The starting design was a 90-residue minibinder that laid two helices against a MADF domain-containing protein from Aphidinae.

Target sequence: MSTEKVWNQDEILKLIDLVQQSENIWNPAHNLYKNRIRRTDSINEIAKILGVSQQEVDKKWKTVQSQFRREQHKVKTKKSGAGTEDSYTSAWYLYRPLSFLSDRNKPKNTRDTYEAQVITTLFK

Starting sequence: SLRDILKEISDKFLEMIAKKAKMQDHIDDLESYLYDLEYYEQYGDEEELQEIKDLKVEIKALKKELKPVIKEHDAVRKKWRKALRDYLNQ

All structures and binding outcomes here were computed, and none was measured. Residues belong to the binder unless marked as the target's.

Phe13 and Leu14 of the first helix and Trp80 of the second gathered around target Ile119. Farther along the first helix, Tyr35, Asp36, Tyr39 and Tyr40 faced a largely basic surface that included target Arg36, Arg39, Lys62 and Arg69.

The first design, with leucine in place of Asp25 and alanine in place of Gly44, was predicted to perform far better than the start. Midway along the first helix, position 25 traded a salt bridge with target Lys108 for nonpolar contact with target Lys106 and Pro107, and Ser32 gained a hydrogen bond to target Asn105. Loop position 44 made no lasting contact in either form. The two effects were not separated, and both mutations entered the working design.

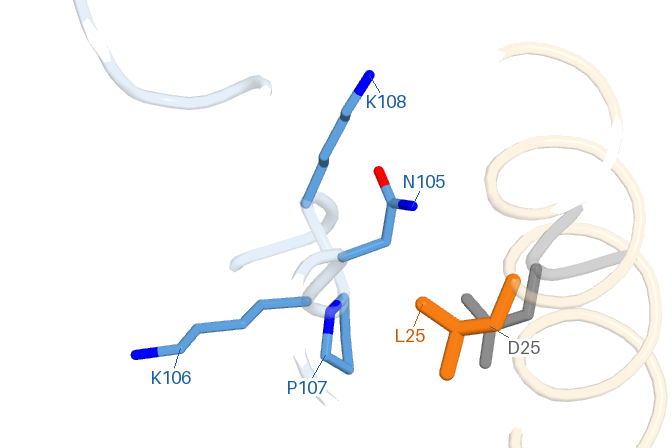
Leucine (orange) in place of Asp25 (gray), with target Lys106, Pro107 and Lys108 (blue). Here and below, any dashes link polar atoms that lie close in one sampled model; a bond that most other predictions lack is treated as absent in the text.

With leucine in place of Ser32 and aspartate in place of Glu51, predicted affinity sank below that of the working design. Leu32 reached target Pro28 and Tyr33 but lacked serine's hydrogen bond to target Asn105, while Leu25 left target Lys106. Position 51 stayed clear of the target.

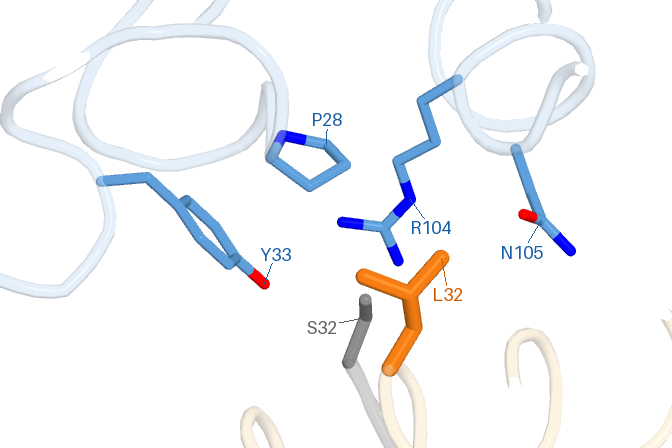
Leucine in place of Ser32, near target Pro28, Tyr33 and Asn105.

Glutamine in place of Lys7 and glutamate in place of Asp36 gave a better computed result. Position 7 still lay against target Phe123. The longer acid kept the salt bridge to target Arg39 and added hydrogen bonds to target Tyr33 and Gln65, a possible source of the gain. Both mutations were carried forward.

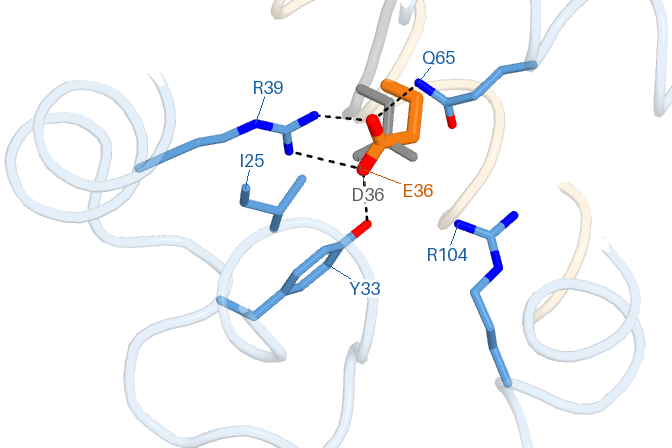
Glutamate in place of Asp36, near target Tyr33, Arg39 and Gln65.

A design with alanine in place of Leu6, methionine in place of Leu25 and arginine in place of Glu48 was modelled as a weaker binder than the working design. Ala6 only grazed target Phe123, and Met25 lost target Lys106. On the second helix, Arg48 put a positive charge beside target Lys62 where a salt bridge had been, probably causing repulsion.

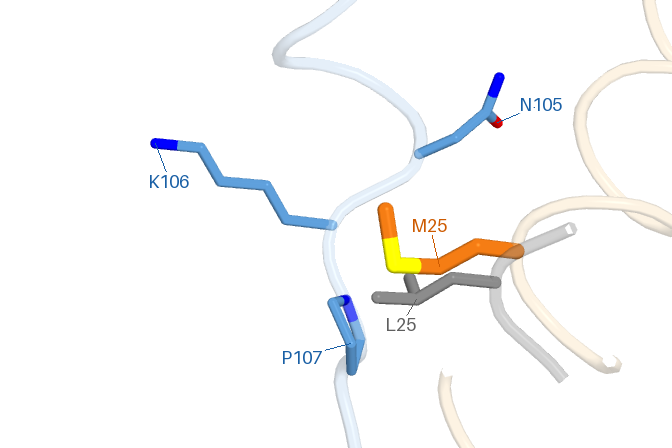
Methionine in place of Leu25, near target Lys106 and Pro107.

Lysine in place of Glu36, serine in place of Glu48 and arginine in place of His73 showed greatly reduced predicted binding. Arg73 paired with target Asp112, but the salt bridges to target Arg39 and Lys62 disappeared. Removing two acids from a basic surface likely outweighed the new pair.

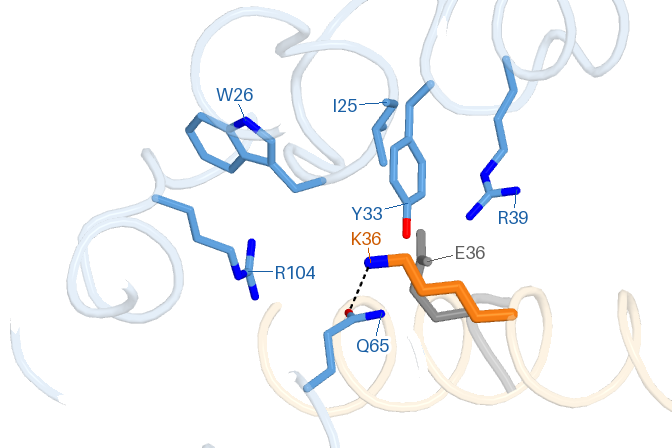
Lysine in place of Glu36, near target Arg39, Gln65 and Arg104.

Incorporating asparagine in place of Ser32 and aspartate in place of Glu36 was expected to reduce affinity. Asn32 still hydrogen-bonded to target Asn105, and Asp36 kept glutamate's partners while adding target Arg104. These contacts did not explain the decline, though Asp28 slipped off target Asn105.

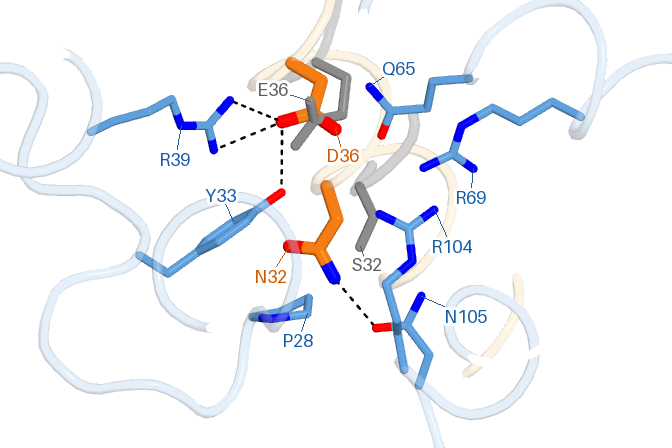
Aspartate in place of Glu36 and asparagine in place of Ser32, near target Arg39, Arg104 and Asn105.

With serine in place of Ile17 and isoleucine in place of Ser32, the binder was predicted to perform worse. The small serine lost the first helix's nonpolar contact with target Asp112. Ile32 exchanged a hydrogen bond for packing against target Pro28, Arg104 and Asn105.

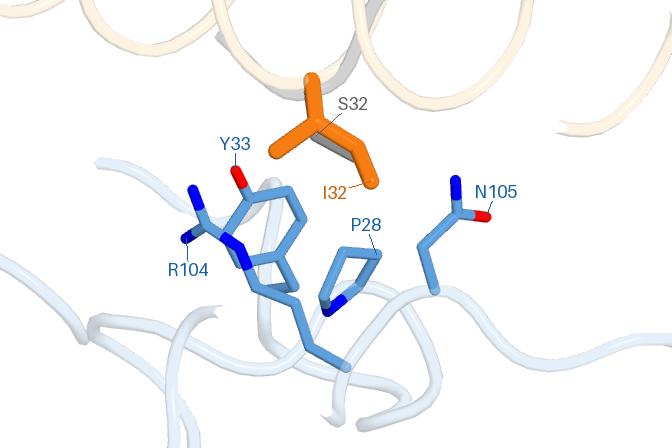
Isoleucine in place of Ser32, near target Pro28, Arg104 and Asn105.

With aspartate in place of Tyr33, aspartate in place of Glu36 and lysine in place of His73, predicted affinity rose. Asp33 stayed against target Arg69, and both aspartates formed salt bridges with target Arg104. Lys73 turned a hydrogen bond with target Asp112 into a salt bridge. Better charge matching was the likely reason, although no single mutation could be credited. All three joined the working design.

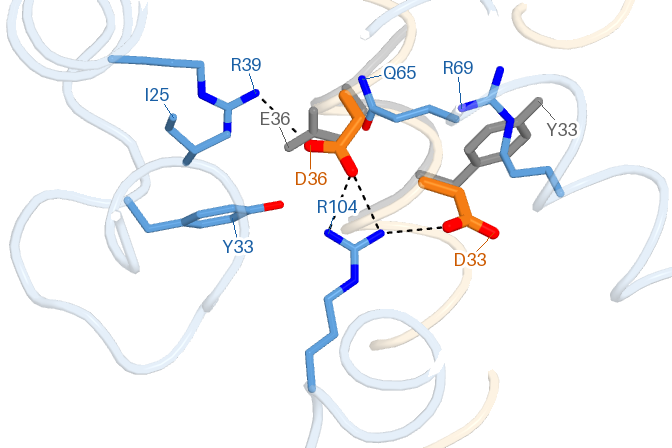
Aspartates in place of Glu36 and Tyr33, near target Arg39, Arg69 and Arg104.

Valine in place of Ile17, leucine in place of Lys20 and serine in place of Tyr39 gave a worse computed result. Val17 still touched target Asp112, and position 20 had little contact to lose. Tyr39 had spanned target Arg36, Arg39, Thr40 and Ile43, whereas serine only hydrogen-bonded to target Arg36, so the missing ring plausibly mattered.

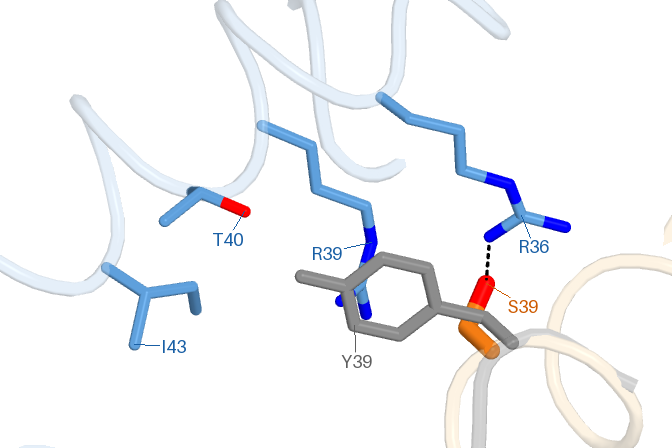
Serine in place of Tyr39, near target Arg36, Arg39, Thr40 and Ile43.

A design with lysine in place of Ile17, serine in place of Leu25 and histidine in place of Tyr40 was modelled as the weaker binder. Lys17 moved from target Asp112 to a salt bridge with target Glu115, and Ser25 bonded to the backbone of target Asn105. His40 lost tyrosine's contact with target Trp61 and its hydrogen bond to target Asp58. The new polar contacts apparently could not replace the lost packing.

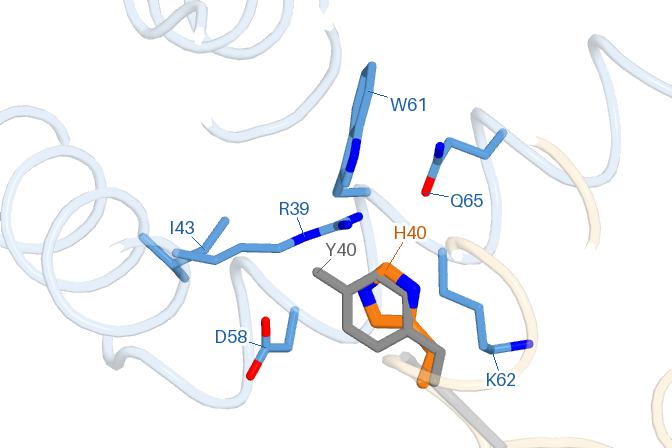
Histidine in place of Tyr40, near target Asp58, Trp61 and Lys62.

Tyrosine in place of Arg3 and threonine in place of Glu48 showed essentially unchanged predicted binding. Position 3 still rested on target Phe123. Thr48 held target Lys62 through a hydrogen bond, suggesting that the salt bridge there was dispensable. Neither mutation was kept.

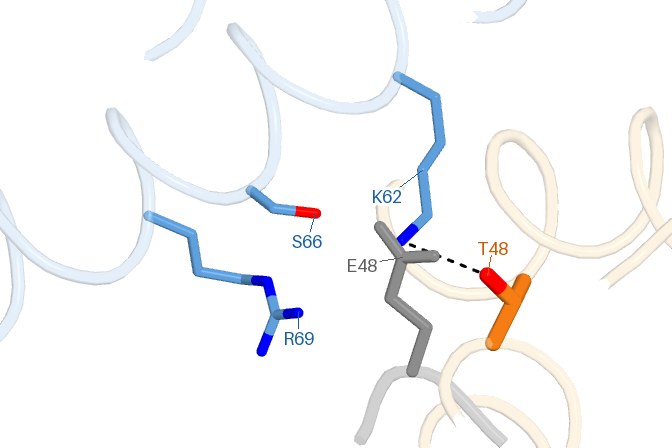
Threonine in place of Glu48, near target Lys62 and Ser66.

Incorporating methionine in place of Ser10, leucine in place of Asp28 and asparagine in place of Tyr39 was expected to reduce affinity. Met10 reached target Phe123 as Arg3 and Gln7 left it, and Leu28 preserved the contacts with target Asn105. Of tyrosine's partners, Asn39 retained only target Arg39, again pointing to the value of a broad ring.

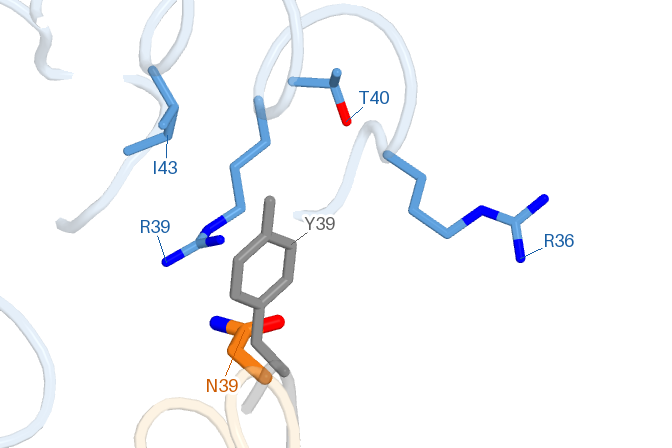
Asparagine in place of Tyr39, near target Arg36, Arg39 and Ile43.

With glutamine in place of Asp33 and aspartate in place of Glu48, the binder was predicted to perform on a par with the working design, which was retained. Gln33 lost the salt bridge to target Arg104. Asp48 kept target Lys62 and added a bridge to target Arg69, perhaps compensating.

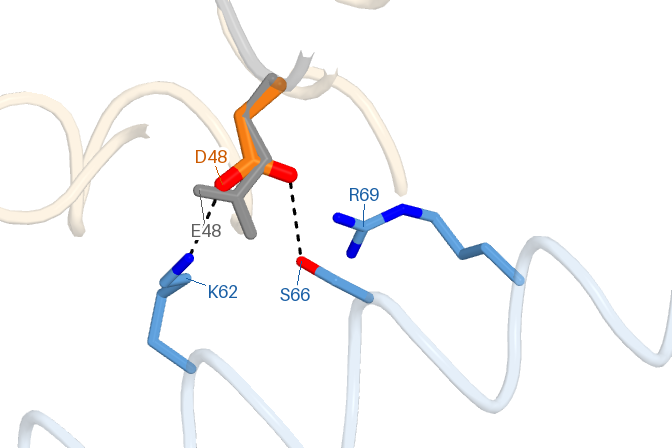
Aspartate in place of Glu48, near target Lys62, Ser66 and Arg69.

With aspartate in place of Ile17 and tyrosine in place of Asp33, predicted affinity fell far below that of the working design. Tyr33 gave up the bridge to target Arg104, and position 17 moved from target Asp112 to target Thr113, possibly through repulsion between acids. The whole binder shifted, and Phe13 lost target Glu115 and Ile119.

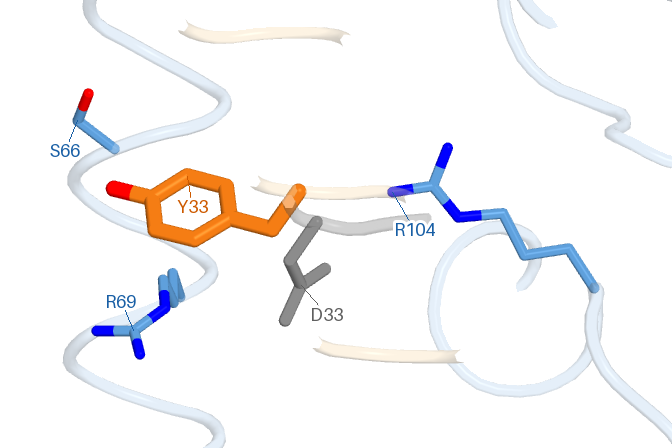
Tyrosine in place of Asp33, near target Arg69 and Arg104.

Isoleucine in place of Ser32 and lysine in place of Arg85 gave a roughly equivalent computed result and were not kept. Ile32 again swapped its hydrogen bond for packing around target Pro28, while position 85 lay outside the interface. This hinted that Ser17 had caused the earlier decline involving Ile32, although the working design had since changed.

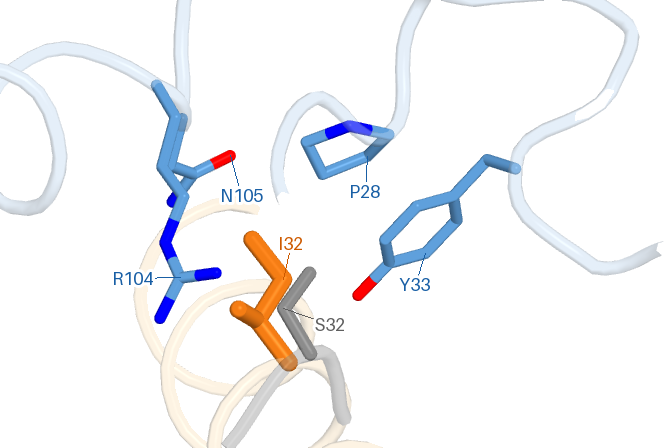
Isoleucine in place of Ser32, beside target Pro28, Arg104 and Asn105.

A design with serine in place of Phe13 and tyrosine in place of Asp28 was modelled as a much weaker binder. Ser13 offered a hydrogen bond to target Glu115 where the ring had covered that residue and target Ile119. Tyr28 spread beyond target Asn105 onto target Pro28, Lys106 and Pro107, but Ser32 lost its hydrogen bond. Thinning the hydrophobic cluster was a likely cause.

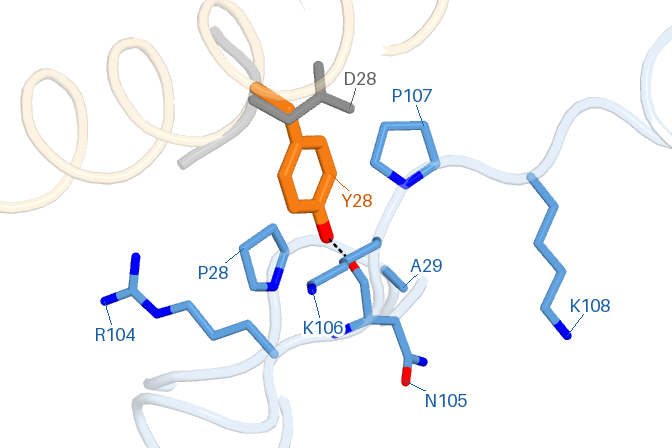
Tyrosine in place of Asp28, near target Pro28, Asn105, Lys106 and Pro107.

The best design overall differed from the start by Gln7, Leu25, Asp33, Ala44 and Lys73, with position 36 back at aspartate. It was predicted to bind far better than the start, through a confidently modelled interface.

Final sequence: SLRDILQEISDKFLEMIAKKAKMQLHIDDLESDLYDLEYYEQYADEEELQEIKDLKVEIKALKKELKPVIKEKDAVRKKWRKALRDYLNQ

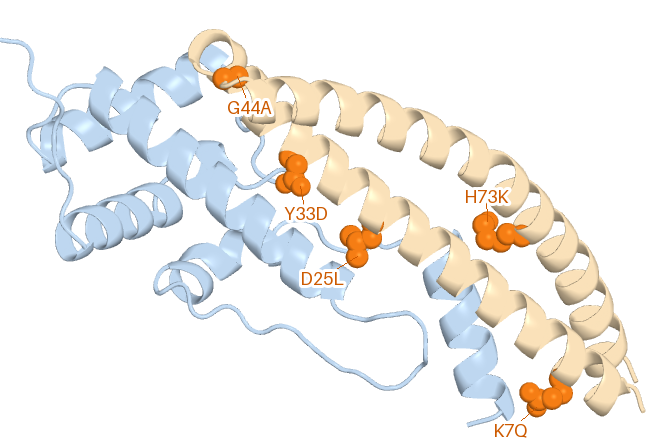
The final complex, with the target pale blue, the binder pale orange and side chains that differ from the start as orange spheres.

The predictions favored hydrophobic packing along the interface, supported by matched charges, though every mutation came with others and each position's role remained an inference. The favored packing placed Phe13, Leu14 and Trp80 around target Ile119, isoleucine at 17 against target Asp112, and leucine at 25 on the loop around target Lys106. Tyrosines at 39 and 40 covered target Arg36, Ile43 and Trp61. Acids at 33 and 36 suited target Arg104 and Arg39, and lysine at 73 suited target Asp112.

There was room for glutamine at 33, isoleucine at 32, and aspartate or threonine at 48. The predictions disfavored designs that shrank the rings at 13, 39 or 40, replaced Ile17 (especially with an acid), or put a positive charge at 36 or 48 against the target's basic surface.